Engineer: The target is an EthD domain-containing protein from bacteria.

Target sequence: MSIKTILGYDIVPGVSEEEYEAWLFDVHAPDLLANPHLDKIVFNKVLRPVTQASGGTADVPEGLTFYRIAEMYYADEEAYQRYLAWFDENPLPKDRGPGGRTAFRFYLVTESTTVTR

Starting nanobody, numbered sequentially: QVQLQESGGGLVQAGGSLRLSCTTSGFKTSGYVISWFRQAPGEEREFVGAIDGDDGSTYYADSVKGRFTISRDNAKNTFYLQMNSLKTEDTAVYYCAAGFNNFDGYDFPFLYHYWGQGTQVTVSS

Modelled complex:
Amino acid sequence: MSIKTILGYDIVPGVSEEEYEAWLFDVHAPDLLANPHLDKIVFNKVLRPVTQASGGTADVPEGLTFYRIAEMYYADEEAYQRYLAWFDENPLPKDRGPGGRTAFRFYLVTESTTVTR
Amino acid sequence: QVQLQESGGGLVQAGGSLRLSCTTSGFKTSGYVISWFRQAPGEEREFVGAIDGDDGSTYYADSVKGRFTISRDNAKNTFYLQMNSLKTEDTAVYYCAAGFNNFDGYDFPFLYHYWGQGTQVTVSS
Repeated sequence: MSIKTILGYDIVPGVSEEEYEAWLFDVHAPDLLANPHLDKIVFNKVLRPVTQASGGTADVPEGLTFYRIAEMYYADEEAYQRYLAWFDENPLPKDRGPGGRTAFRFYLVTESTTVTR
Repeated sequence: QVQLQESGGGLVQAGGSLRLSCTTSGFKTSGYVISWFRQAPGEEREFVGAIDGDDGSTYYADSVKGRFTISRDNAKNTFYLQMNSLKTEDTAVYYCAAGFNNFDGYDFPFLYHYWGQGTQVTVSS
């Protein structure tokens, strides 16, 4: 059963989008992908929430305005546990990590079921 | 195998002092923050303070600032919580914990992957 973690986040106040994106793609994503148990990352920039069946955006709850939602892919539960153990043995240096940059809003471990045509 | 072991708990009169120890084994403290939490019966775990394993920077909860000091002895792989001017409200089981120092939120338990078994501190009036 494939495992996907899904996390929503904002940029910490005082950090520009330009600075954050440079760090995210040039430093953080490569550091995460050095972990051999992580298969793939997808970074989704949130364009707009939809609060009406028509596609409208009226009455957006304050807590729904994320900067990005990221998806991280693992082969199965065992791979996810090995991913965690790998970082215990290979912790990222403080100045390369998300501290002072990323404000996490949620972080979910999910089991994926895919339906296709 | 990562292990954290607390020691030094006991009974002390209000106004007194205790020093707790947290001995670490099975990991390098580089890349980690080491923290102290406490839990009184029927209460949530409460952050006490933390020390960064790389640069030695310290954080303290407002309730213990000026009374508690965290330090380390690298030669002994040991972290200390010096508790002075103890109050009856400081009565709790004290835990040491270790988590990555590359995240914000040192005062939240979910940051910490490794936990000790705890040591009881009882402050009598």

Analyst: All structures and binding effects here are model predictions, not experimental findings.

Engineer: Binder Y106, in CDR3, grazes target K94. What happens to binding with Y to P at position 106?

Analyst: Predicted binding gets much weaker, and no reliable pose emerges. With so little contact to lose, the cost may come from proline distorting the loop.

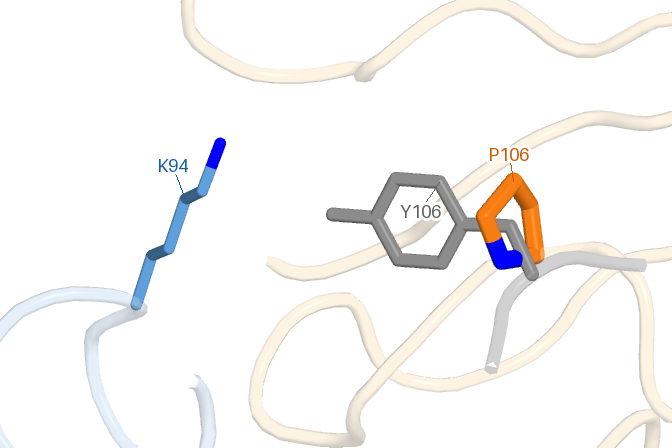
Y to P at position 106, overlaid on the earlier pose near target K94, with the old side chain gray, the new one orange and target residues blue. Throughout, dashed lines are the polar contacts of just the one model drawn; only those that persist from model to model count as bonds in the text.

Engineer: In CDR1, binder Y32 hydrogen-bonds to the backbone of target D88. Does binding rise after Y to V at position 32?

Analyst: No, it is predicted to fall sharply, leaving the pose uncertain. Valine lacks the reach and hydroxyl that this bond probably needs.

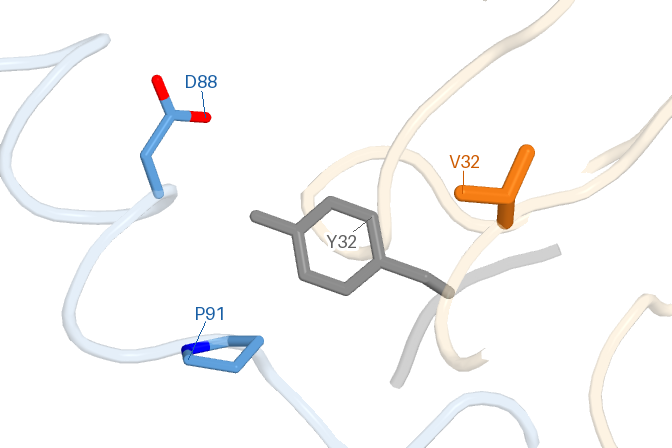
Y to V at position 32, with target D88 and P91.

Engineer: Binder D55, in CDR2, brushes target K94. Is binding preserved with D to E at position 55?

Analyst: No, predicted binding is greatly reduced, with no dependable pose. The charge is unchanged, so the extra length may be responsible.

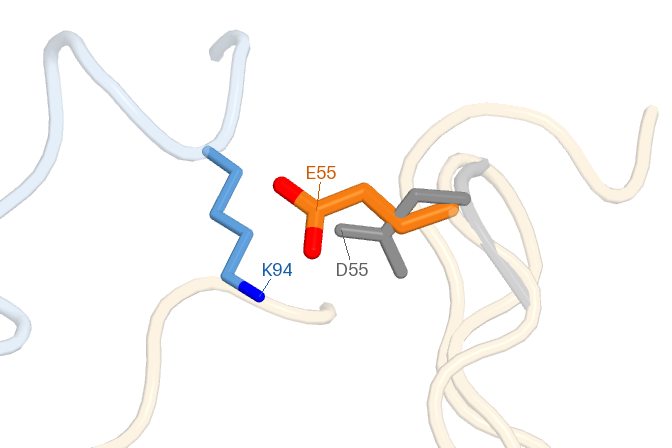
D to E at position 55, overlaid on the earlier pose near target K94.

Engineer: Binder F100 rests against target F87, D88 and P91, and binder H113 hydrogen-bonds to that D88. What happens with F to G at position 100 plus H to R at position 113?

Analyst: Modelled binding gets much weaker, and the binder has no clear placement. Losing the ring could cost packing, but either substitution could be responsible.

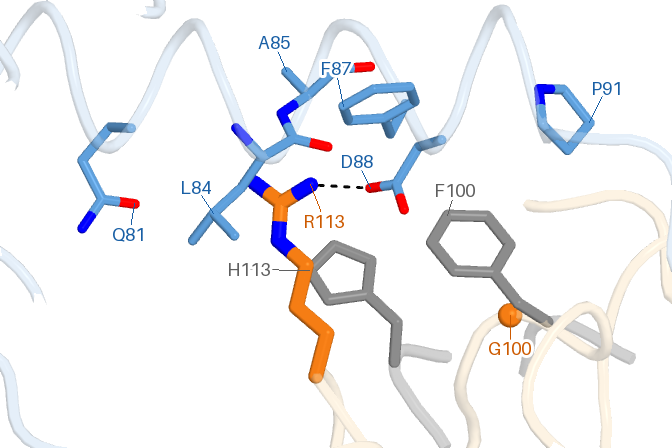
F to G at position 100 and H to R at position 113, with target L84, F87, D88 and P91.

Engineer: Binder N102 hydrogen-bonds to the target backbone at L92 and G99 and contacts K94 and G97, while binder Y106 grazes K94. Does binding rise after N to P at position 102 plus Y to D at position 106?

Analyst: No, it falls steeply in the prediction, without a trustworthy pose. Proline may disrupt backbone bonding, though the two effects cannot be separated.

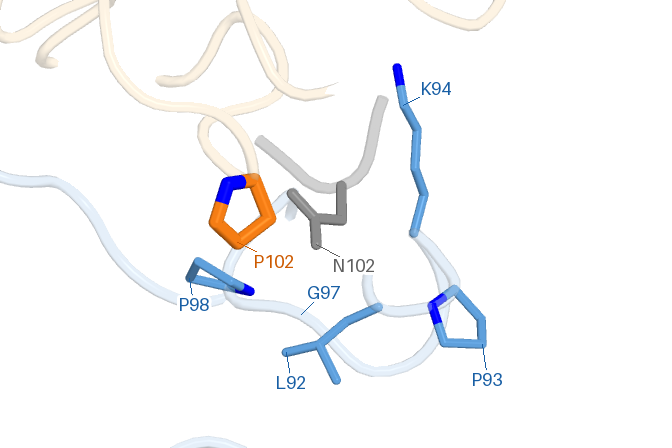
N to P at position 102, with target L92, K94 and G97.

Engineer: Binder F108 has no consistent target contact. Is binding preserved with F to L at position 108?

Analyst: Preserved and improved, the model predicts, so this becomes the baseline. L108 only skims target F104, but binder F110 now packs against the target strand at F104, R105 and F106. Binder Y32 and N102 lose their hydrogen bonds to target D88 and L92, and binder F100 leaves target P91. The smaller side chain may let CDR3 settle against the strand.

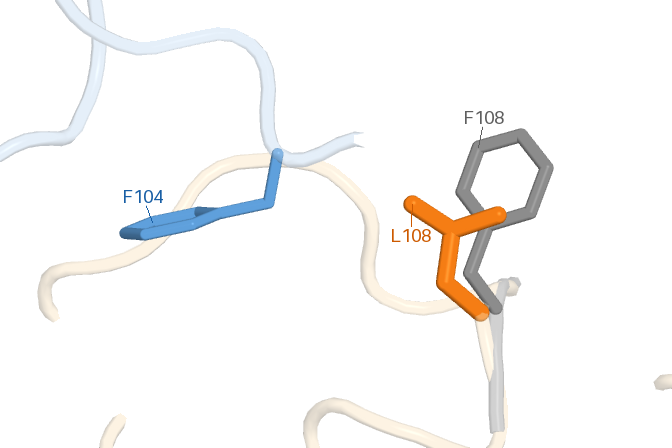
F to L at position 108 near target F104, with the old binder overlaid on the new pose.

Engineer: Binder D52 forms a salt bridge with target K94, while binder D104 contacts target G99 and hydrogen-bonds to the G100 backbone. What happens with D to Y at position 52 plus D to T at position 104?

Analyst: Predicted binding gets much weaker. Y52 lies against target K94, which pairs with binder D54 instead, and T104 hydrogen-bonds to the target's G99 backbone. Binder Y114 loses its hydrogen bond to target D88. The replacement salt bridge may be a poor substitute, but neither substitution is isolated.

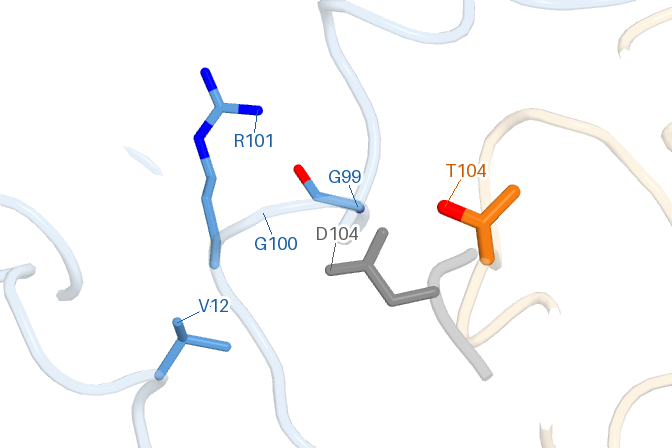
D to T at position 104, with target G99, G100 and R101.

Engineer: Binder N102 touches target K94 and G97 and shares a backbone hydrogen bond with G99. Does binding rise after N to W at position 102?

Analyst: Yes, predicted binding rises, making this the baseline. W102 keeps the backbone bond and nestles against target L32, F87, L92 and P98, while binder F100 gains target L84. The large ring probably fills a hydrophobic pocket that asparagine cannot.

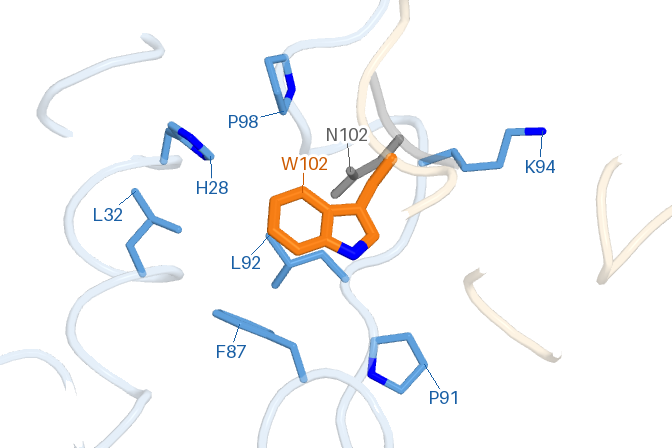
N to W at position 102, with target L32, F87, L92 and P98.

Engineer: Given those contacts of the binder's tryptophan, is binding preserved with W to V at position 102?

Analyst: No, computed binding is greatly reduced, with no convincing pose. Valine is hydrophobic too, but likely too short to span the pocket.

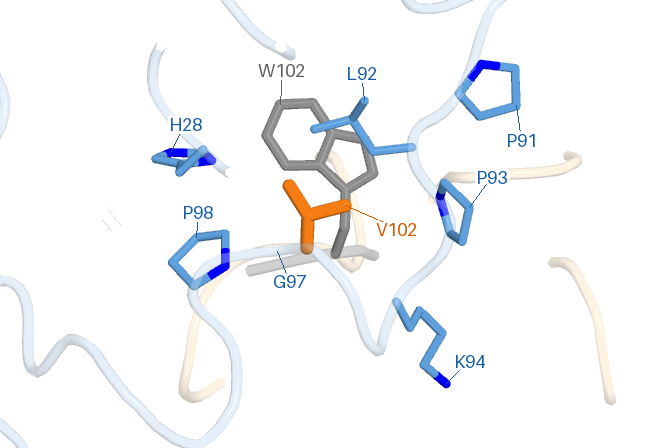
W to V at position 102, overlaid on the earlier pose near target H28, L92 and P98.

Engineer: Binder F100 sits against L84 and F87 on a target helix. What happens with F to L at position 100?

Analyst: Predicted binding gets weaker. L100 keeps only target F87. Binder W102 adds target H28 and G97, but binder D55 loses the salt bridge it makes with target K94 in the baseline. Leucine probably covers the helix less fully.

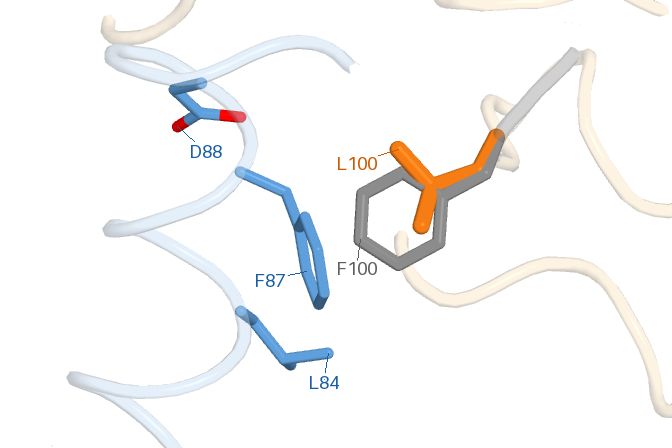
F to L at position 100, with target L84, F87 and D88.

Engineer: Binder D55 pairs with target K94, and binder F110 covers target F104 through Y107. Does binding rise after D to M at position 55 plus F to L at position 110?

Analyst: No, it is predicted to fall sharply. M55 makes no lasting contact, and L110 retains only target F104 and Y107. Binder W102 gains target P91 but loses L32 and the G99 bond. Lost charge pairing and reduced strand coverage may both contribute.

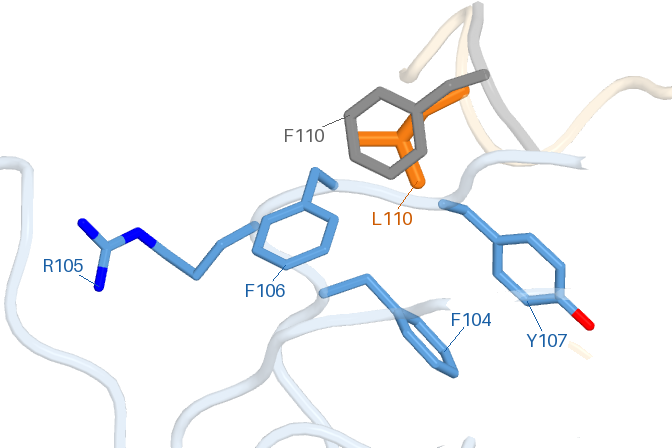
F to L at position 110, with target F104 through Y107.

Engineer: Binder L108 just skims target F104. Is binding preserved with L to G at position 108?

Analyst: No, modelled binding is reduced, and even that light contact goes. Since leucine also beats phenylalanine, a medium side chain may support the loop without crowding it.

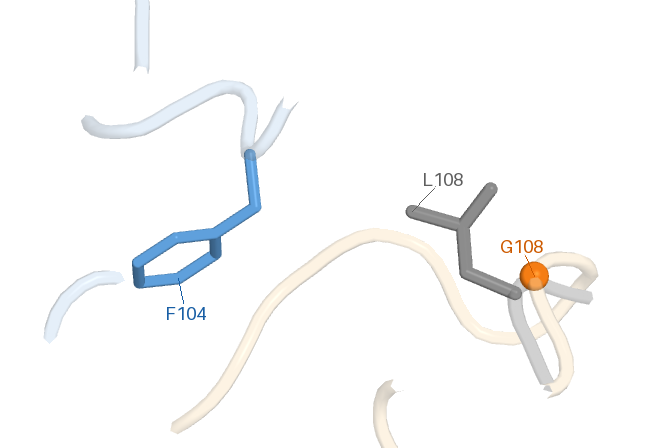
L to G at position 108, with target F104.

Engineer: Binder F110 lies along target F104 through Y107. What happens with F to L at position 110 alone?

Analyst: Predicted binding gets much weaker. L110 reaches only target Y107, suggesting that the strand needs a broad ring. This substitution is costly even with binder D55 intact.

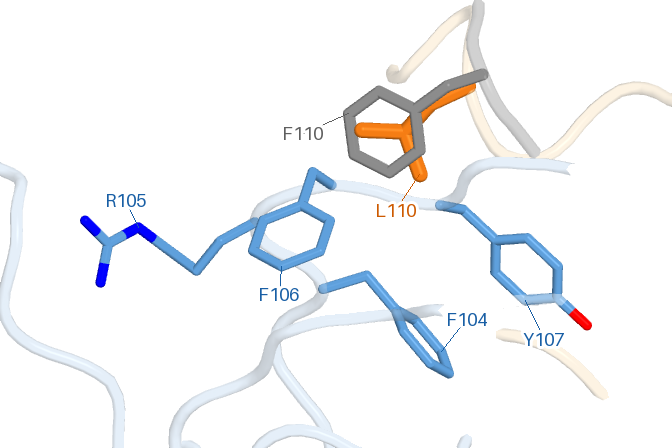
F to L at position 110, with target F104, R105, F106 and Y107.

Engineer: Binder F100 contacts target L84 and F87. Does binding rise after F to N at position 100?

Analyst: No, it falls in the prediction. N100 holds no stable contact, probably because a small polar amide suits this nonpolar patch poorly.

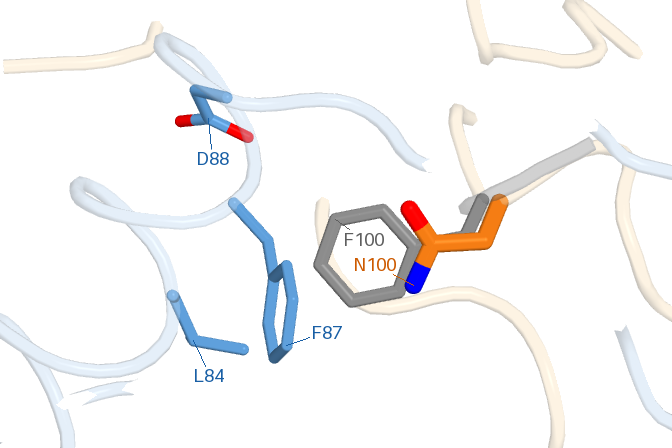
F to N at position 100, with target L84, F87 and D88.

Engineer: Binder N101 leans on target K94. Is binding preserved with N to H at position 101?

Analyst: Yes, predicted binding is essentially preserved. H101 keeps that contact and adds a hydrogen bond to the target's L92 backbone, which may merely replace one to water. The baseline keeps N101.

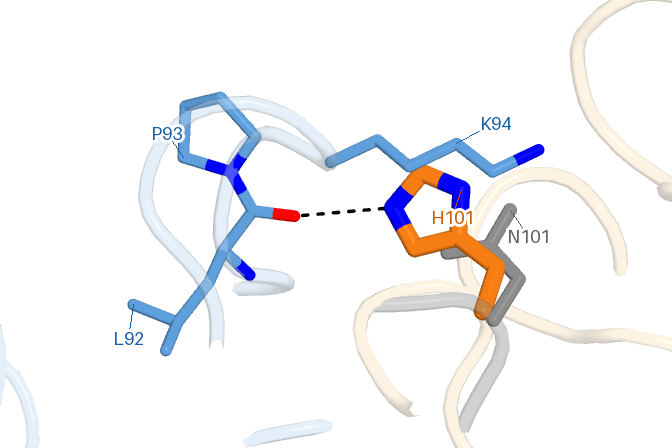
N to H at position 101, with target L92, P93 and K94.

Engineer: Binder L111 presses against target F104 and Y107. What happens with L to D at position 111?

Analyst: Computed binding gets much weaker, and the pose is unresolved. Burying a charge against aromatic rings is likely costly.

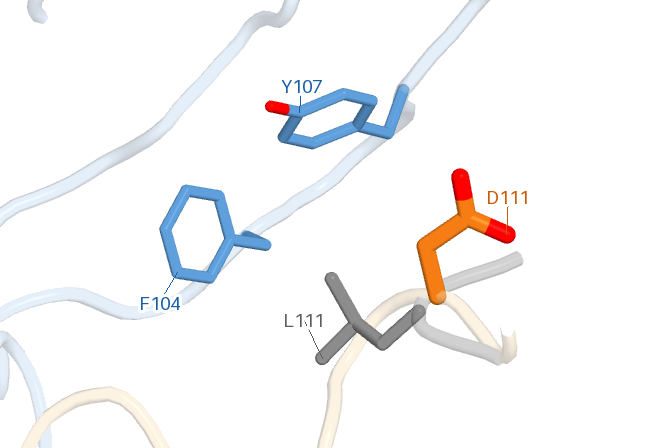
L to D at position 111, overlaid on the earlier pose near target F104 and Y107.

Engineer: Binder F103 contacts target P98, F104 and Y107, while binder D104 touches target G99 and hydrogen-bonds to the G100 backbone. Does binding rise after F to I at position 103 plus D to G at position 104?

Analyst: Yes, predicted binding rises, and both join the baseline. I103 keeps only target F104, and G104 scarcely meets target G99. Binder W102 gains target P91 but loses P98 and the G99 bond. These contacts don't explain the gain, and neither substitution can take sole credit.

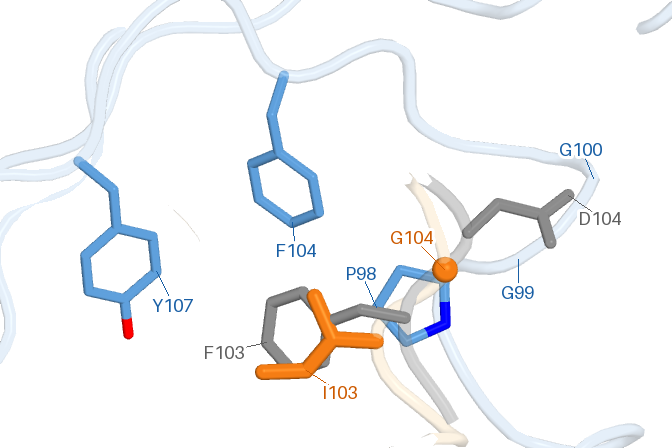
F to I at position 103 and D to G at position 104, with target P98, G99, G100, F104 and Y107.

Engineer: Which design is best overall?

Analyst: The one combining F to L at position 108, N to W at position 102, F to I at position 103 and D to G at position 104. It is predicted to bind far better than the start, with a confidently modelled interface.

Its sequence: QVQLQESGGGLVQAGGSLRLSCTTSGFKTSGYVISWFRQAPGEEREFVGAIDGDDGSTYYADSVKGRFTISRDNAKNTFYLQMNSLKTEDTAVYYCAAGFNWIGGYDLPFLYHYWGQGTQVTVSS

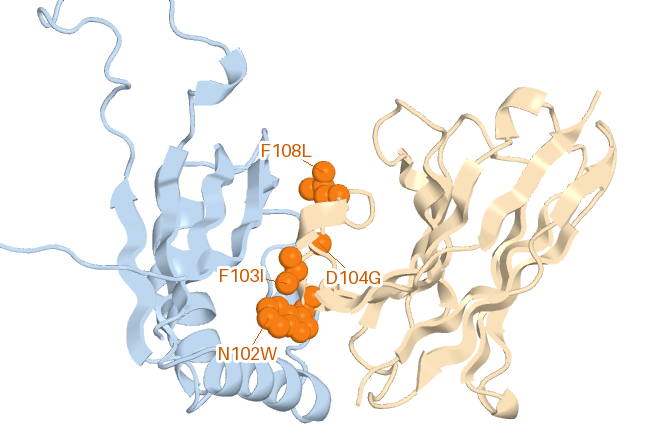
The whole final complex, with the target pale blue, the binder pale orange and side chains that differ from the start as orange spheres.

Engineer: What does this target want from a binder?

Analyst: The predictions favor a hydrophobic CDR3 face. On the binder, that means tryptophan at 102 for the target pocket around L32, F87 and L92, phenylalanine at 100 for the helix at L84 and F87, and phenylalanine at 110 with leucine at 111 for the strand from F104 to Y107. Beside that face, binder aspartates at 52 and 55 pair with target K94, and binder Y32 and K28 meet target D88 and E89.

They also favor leucine at binder position 108 and the pairing of isoleucine at 103 with glycine at 104, while 101 accepts asparagine or histidine. They disfavor shrinking the binder's aromatics at 32, 100, 102 or 110, lengthening the acid at 55, and placing proline at 106 or aspartate at 111.